# Reading a nanobody interface against Petrotoga mobilis acylphosphatase

The target, acylphosphatase from Petrotoga mobilis: MVCKRWILYGRVQGVGLRHFLRVHGVRLQLEGYVRNLPDGSVEVVAQGEKEKVLKLKTIILQGNGFSRLEDVQEEDFPIGNYGSFHIEY

The starting binder, a nanobody: QVQLQESGGGLVQAGGSLRLSCAASGSTSSIYTTGWYRQAPGKEREFVAGINWNGITFYADSVKGRFTISRDNDTVYLQMNSLKPEDTAVYYCAAVVLGRSLSEPSQYYWGQGTQVTVSS

Predicted structure:
Amino acid sequence: MVCKRWILYGRVQGVGLRHFLRVHGVRLQLEGYVRNLPDGSVEVVAQGEKEKVLKLKTIILQGNGFSRLEDVQEEDFPIGNYGSFHIEY
Amino acid sequence: QVQLQESGGGLVQAGGSLRLSCAASGSTSSIYTTGWYRQAPGKEREFVAGINWNGITFYADSVKGRFTISRDNDTVYLQMNSLKPEDTAVYYCAAVVLGRSLSEPSQYYWGQGTQVTVSS
Repeated sequence: MVCKRWILYGRVQGVGLRHFLRVHGVRLQLEGYVRNLPDGSVEVVAQGEKEKVLKLKTIILQGNGFSRLEDVQEEDFPIGNYGSFHIEY
Repeated sequence: QVQLQESGGGLVQAGGSLRLSCAASGSTSSIYTTGWYRQAPGKEREFVAGINWNGITFYADSVKGRFTISRDNDTVYLQMNSLKPEDTAVYYCAAVVLGRSLSEPSQYYWGQGTQVTVSS
């Protein structure tokens, strides 16, 4: 059980990235959330099996084709009660 | 090379539905994602919906729950339900072929656009 937080920079809002990542997070049976931040970046918090959290990271880095990831900040994040992976508004 | 041809636009009353089509031809097996953008007069072009090569769909917040993107062979559809006047725009089909390296960037292809007008 691990938890990771990513902050995604670039053309990441308004291109369907949050919806794309939610579909993958649910399919991977992860807990956590994805949300837009006021500075134009996207926050992702994912908790679950190490292998599945790493797979979500790979999906984030590849993107949905219309997003353009310019930079990523990653950090370990506290284990907590986040619920099923969802979009936080 | 990929060519995209949109169809299905028109005039509809608020609350109504339209179905847009985007027929792709050429090197269609190389497409990573196909999707729809829209542009209203005086506004920037904005993302609407996309579908990846593996069938994953994703949407802008403003249309989620009302619009459904799908694909049958080389044709991508956008079913637009519960249409609102703010959905009025020219809708463009777009496709992307991912680049393999820094010297081979991603290639973007666009259709000619189809007008959708939603009257109140």

The site combined a helical face of the target, including Arg18, His19, Phe20 and Val23, with the neighbouring loop from Gly63 to Ser67. The binder's CDR2 lay against the helix, while CDR1, CDR3 and framework residues surrounded the loop and its Phe66.

Residues are numbered sequentially along each chain, not by an antibody scheme. All structures and outcomes here are model predictions, untested by experiment. Each step made substitutions in the current lead, the best binder up to that point, and was compared with it.

## 1. S106N

S106N improved predicted affinity. The binder's Ser106, in CDR3, had no lasting contact, whereas asparagine just reached target Gly65. The longer polar side chain may suit this exposed stretch of backbone, although so light a touch explains little. S106N was carried forward.

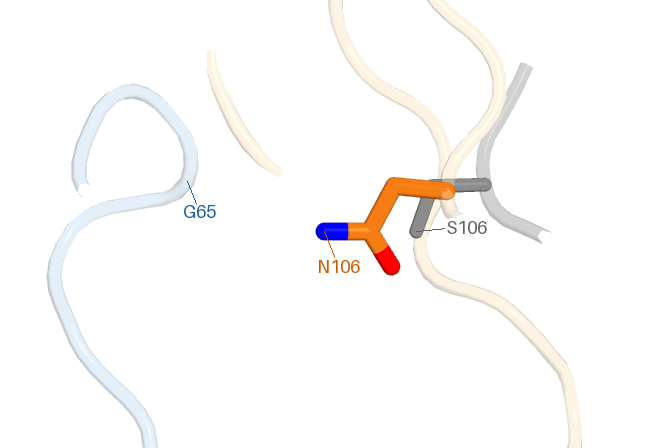
S106N beside target Gly65, with the old side chain gray, the new one orange and target residues blue. In every panel, a dashed line is a polar contact in that particular model; the text counts only contacts that most of the models share.

## 2. F58I

Modelling F58I suggested much poorer binding. The binder's Phe58, in CDR2, had bridged helix and loop, touching target Gly16, His19, Phe20, Asn64 and Phe66. With isoleucine, no reliable complex emerged. A short, branched side chain probably could not replace the flat ring among these aromatic neighbours.

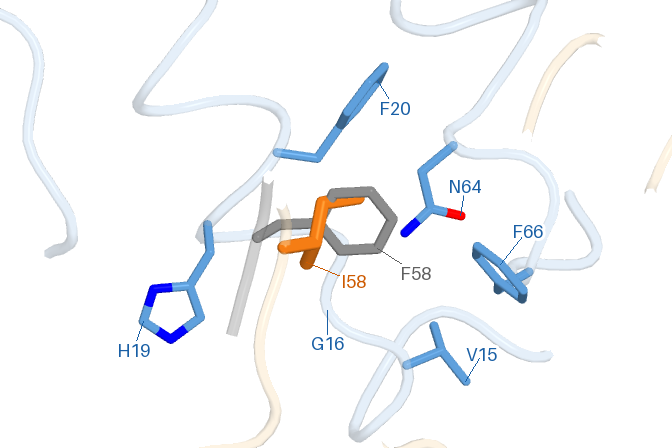
F58I with target Val15, Gly16, His19, Phe20, Asn64 and Phe66.

## 3. Y32F + V96N

Y32F + V96N was a large predicted loss. In CDR1, Tyr32 had lain along target Gln62, Asn64 and Gly65 and hydrogen-bonded to the Gly63 backbone. In CDR3, Val96 had rested against target Gly65 and Phe66. The variant's placement was uncertain. Removing the hydroxyl or putting an amide beside Phe66 could each have been responsible.

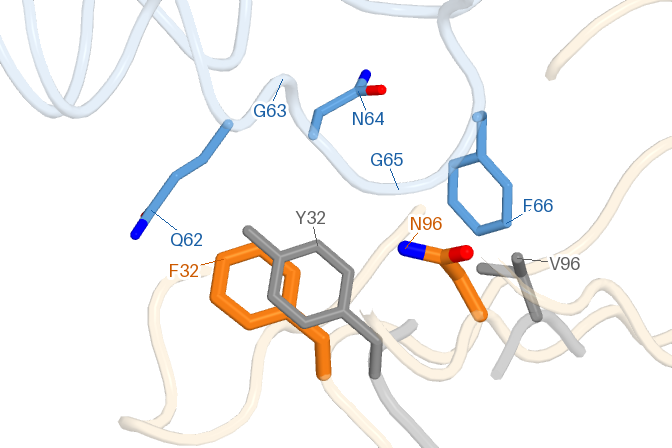
Y32F + V96N by the target segment from Gln62 to Phe66.

## 4. Y32W + Y59I

With Y32W + Y59I, the binder was predicted to be far looser than the current lead, and had no dependable docking position. Tryptophan replaced Tyr32 with a bulkier ring lacking a hydroxyl. Tyr59, in CDR2, had bonded to target His19 through its backbone, so isoleucine could have disturbed that bond only indirectly. Neither substitution could be blamed alone.

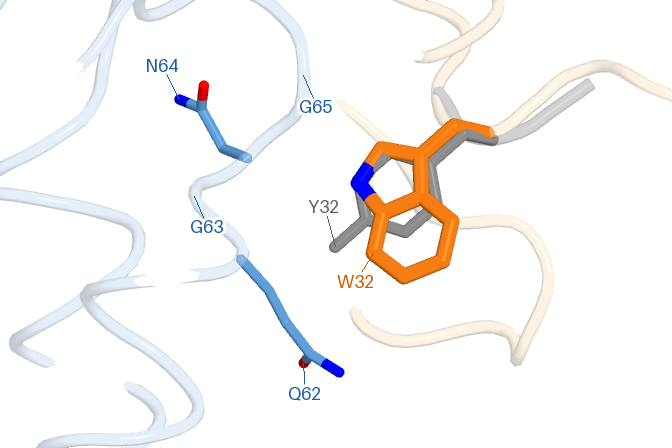
Y32W with target Gln62, Gly63, Asn64 and Gly65.

## 5. F58M

After F58M, the binder was expected to hold the target far more loosely. The model could not settle on a complex. Methionine is hydrophobic and flexible, but evidently that was not enough to reproduce the ring's fit between target His19, Phe20 and Phe66.

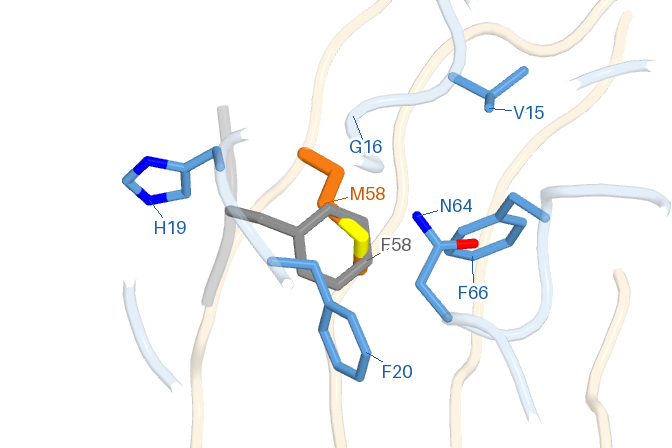
F58M among target Val15, Gly16, His19, Phe20, Asn64 and Phe66.

## 6. P105E

P105E raised computed affinity relative to the current lead. The binder's Pro105, in CDR3, had made no persistent contact, while glutamate formed a salt bridge with target Arg68. Opposite charges at the edge of the site plausibly helped, and Glu105 joined Asn106 in the lead.

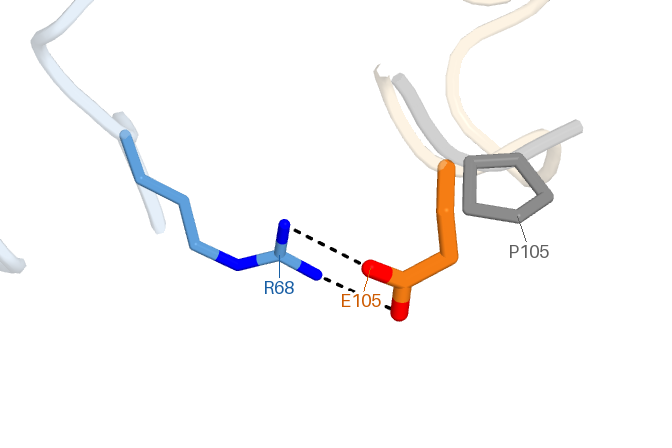
P105E and target Arg68.

## 7. V96N + Y108R

V96N + Y108R sharply worsened predicted affinity. The binder's Tyr108, in CDR3, had hydrogen-bonded to target Arg11 and the Gly65 backbone. Arginine there might repel Arg11, while Asn96 again removed a nonpolar neighbour of Phe66. No trustworthy arrangement was found, and the two effects could not be separated.

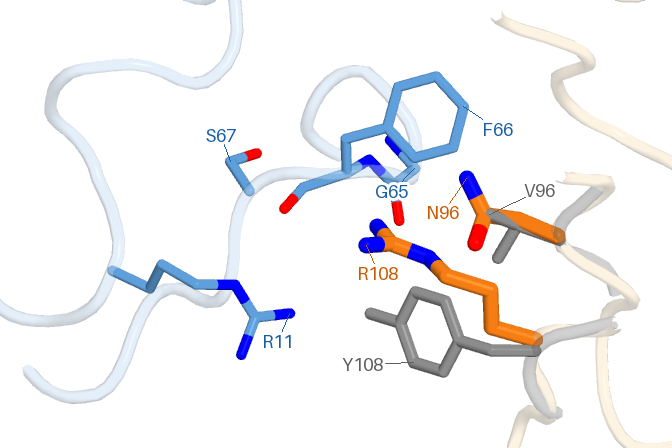
V96N + Y108R, laid onto the earlier design's pose, with target Arg11, Gly65, Phe66 and Ser67.

## 8. F58H + N106Y

The calculation for F58H + N106Y pointed to much weaker binding. Histidine offered a smaller, more polar ring than Phe58, and tyrosine put bulk where Asn106 had only grazed target Gly65. The binding mode became unclear. Earlier results made position 58 a likely cause, without clearing Tyr106.

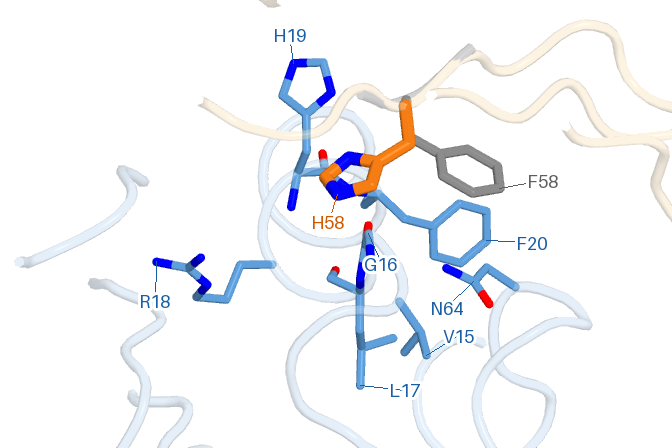
F58H, laid onto the earlier design's pose, with target Val15 through Phe20 and Asn64.

## 9. G35D + I56L

G35D + I56L was a heavy loss for modelled binding. The binder's Gly35, in CDR1, had brushed target Phe66, and Ile56, in CDR2, had covered target Phe20, Val23, His24 and Arg27. The variant could not be placed convincingly. Burying a carboxylate near Phe66 seems costlier than reshaping a hydrophobic side chain, but neither was tried alone.

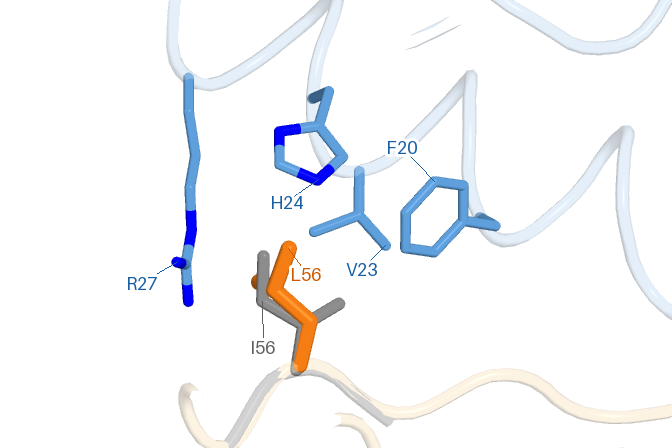
I56L, laid onto the earlier design's pose, with target Phe20, Val23, His24 and Arg27.

## 10. T33S + E105R

T33S + E105R gave a far looser predicted binder, with no well-defined complex. Thr33, in CDR1, had hydrogen-bonded to the target's Asn64 backbone and touched Phe66. Serine kept the hydroxyl but lacked the methyl group, while Arg105 put a positive charge where glutamate had paired with target Arg68. Either change might have hurt.

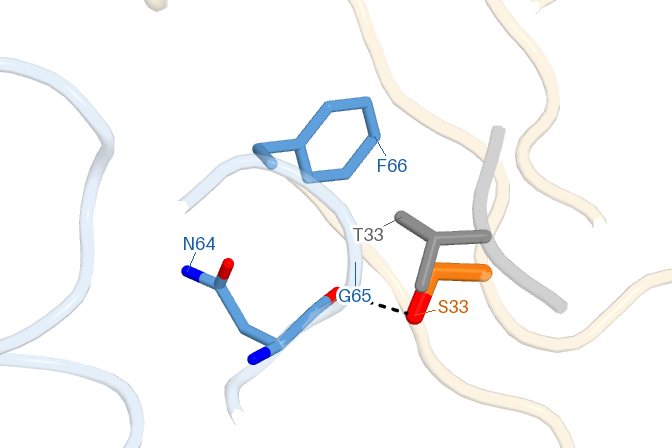
T33S with target Asn64, Gly65 and Phe66.

## 11. L102F

After L102F, the binder was expected to hold on about as tightly as the current lead. Neither leucine nor phenylalanine at this CDR3 position made steady contact with the target, so the ring apparently had little to offer. The lead stayed unchanged.

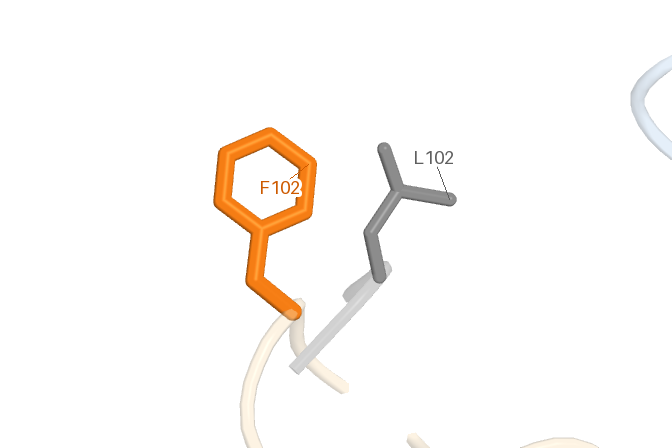
L102F, with no target residue close enough to draw.

## 12. A94V + L102F

A94V + L102F raised predicted affinity. The binder's Ala94, at the base of CDR3, already touched target Phe66, and valine kept that contact with more nonpolar surface. Phe102 remained out of reach. Since L102F alone had been neutral, a snugger fit from Val94 was the likelier explanation. Both were carried forward.

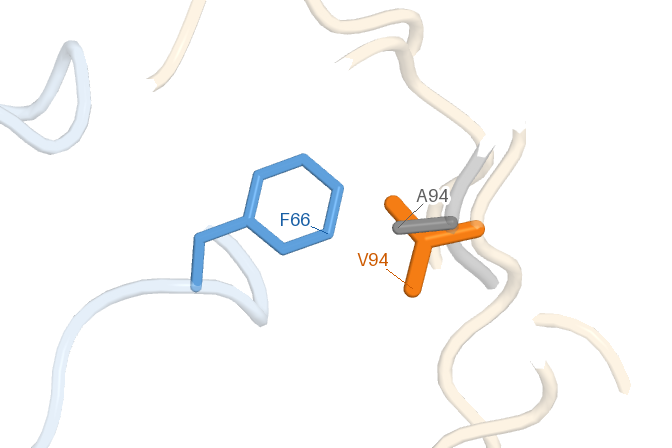
A94V beside target Phe66.

## 13. E105P

E105P maintained computed affinity. In this lead, Glu105 no longer held steadily to target Arg68, and proline made no contact either. The binder's Leu98 lost touch with target Gln62 without evident cost. The salt bridge thus appeared to depend on context, and the lead kept Glu105.

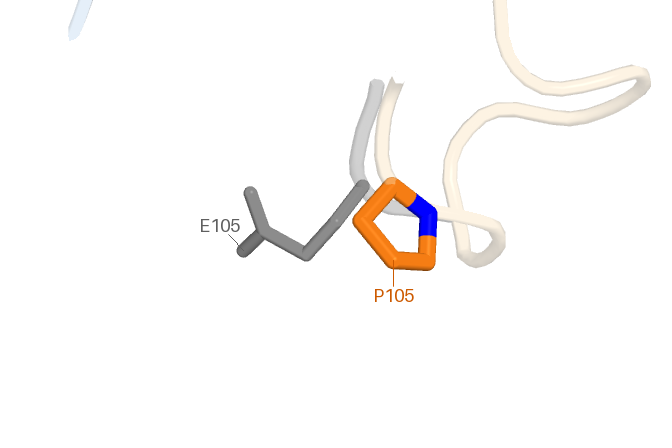
E105P, with no target residue near enough to show.

## 14. Y32R + Y108F

Modelling Y32R + Y108F suggested far poorer binding. Arg32 lost all of the tyrosine's contacts along target Gln62 to Gly65. Phe108 gave up the hydrogen bond to the Gly65 backbone and leaned on Phe66 instead. Further away, binder Asn52, Ile56 and Asp61 lost their respective contacts with target Phe20, Arg27 and Arg18. Losing the Tyr32 anchor may have shifted the whole interface, though the pairing left that unproven.

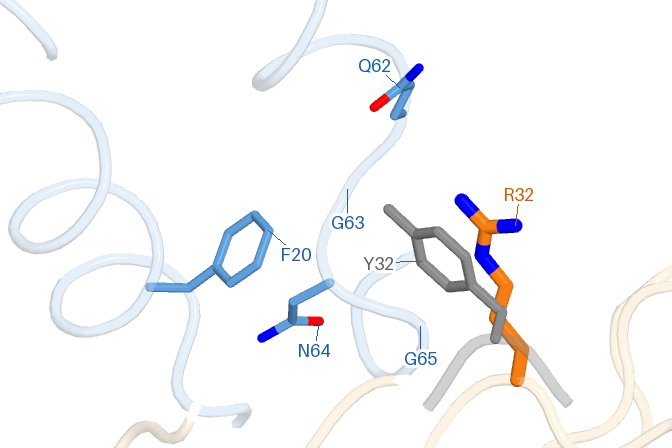
Y32R with target Phe20, Gln62, Gly63, Asn64 and Gly65.

## 15. F58Y

F58Y was a large loss for predicted binding. Tyrosine kept the ring's contacts and added a hydrogen bond to the target's Asn64 backbone. However, binder Thr33 lost its own bond to that backbone while gaining contact with Gly65, and binder Asn52 parted from target Phe20. The hydroxyl may have displaced an existing partner, a reminder that a new hydrogen bond need not be a net gain.

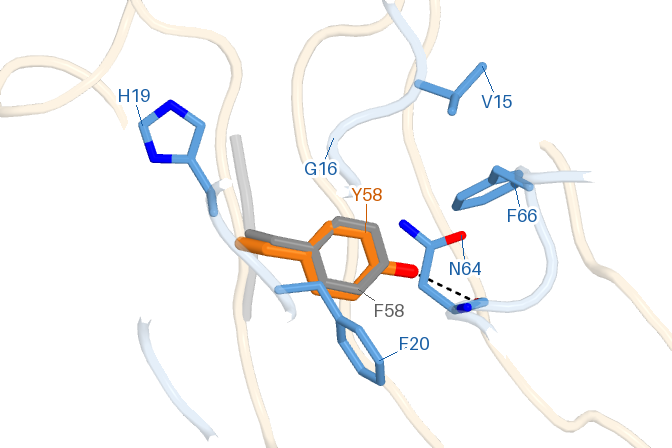
F58Y amid target Val15, Gly16, His19, Phe20, Asn64 and Phe66.

## 16. N52T + Y108F

N52T + Y108F gave a tighter predicted binder than the current lead. Thr52, in CDR2, kept the asparagine's contact with target Phe20, offering it a less polar surface. Phe108 again exchanged the Gly65 hydrogen bond for contact with Phe66. Binder Asn106 now bonded to that Gly65 backbone, and Glu105 lay against target Arg68.

Both substitutions were kept, and the credit could not be divided. Their success suggested that Y32R had been the main problem in step 14.

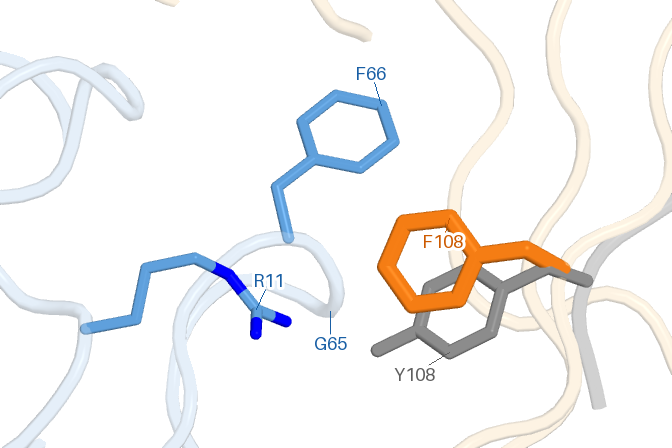
Y108F with target Arg11, Gly65 and Phe66.

## The resulting design

The best design overall carried N52T + A94V + L102F + P105E + S106N + Y108F. Its predicted binding was far better than the starting binder's, with a confidently modelled interface. Here Glu105 again formed its salt bridge, and Phe102 reached target Leu69 and Glu70.

Its sequence: QVQLQESGGGLVQAGGSLRLSCAASGSTSSIYTTGWYRQAPGKEREFVAGITWNGITFYADSVKGRFTISRDNDTVYLQMNSLKPEDTAVYYCVAVVLGRSFSEENQFYWGQGTQVTVSS

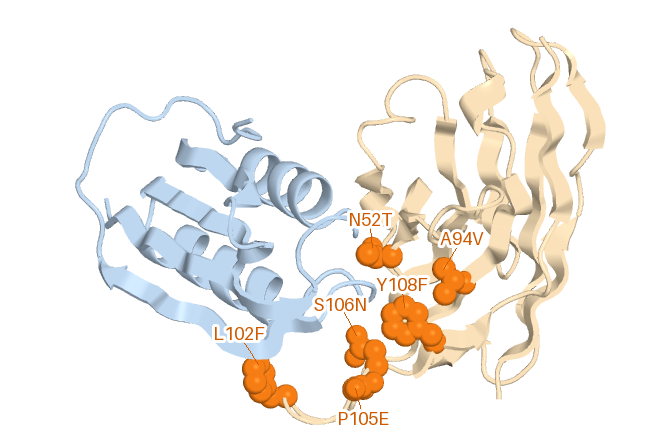
The final complex, with the target pale blue, the binder pale orange and side chains that differ from the start as orange spheres.

## What the target asks of a binder

The predictions favor a largely nonpolar enclosure for target Phe66, built from binder Tyr37, Phe47, Phe58, Val94, Val96 and Phe108. Position 58 had the clearest requirement: isoleucine, methionine and even tyrosine each fared far worse than phenylalanine. On the helix, the favored design set Thr52 and Ile56 against target Phe20.

They also favor polar partners for the target's loop backbone: binder Tyr32 for Gly63, Thr33 for Asn64 and Asn106 for Gly65. Every variant replacing Tyr32 fared badly, though each carried a second substitution. At the rim, acidic Asp61 and Glu105 complemented target Arg18 and Arg68, with Glu105 dispensable in one background.

The models argue against a hydroxyl at position 58 that competes with Thr33. Less certainly, because the evidence came from paired substitutions, they disfavor polar or charged side chains at binder positions 35 and 96 beside Phe66, and positive charges facing target Arg11 or Arg68.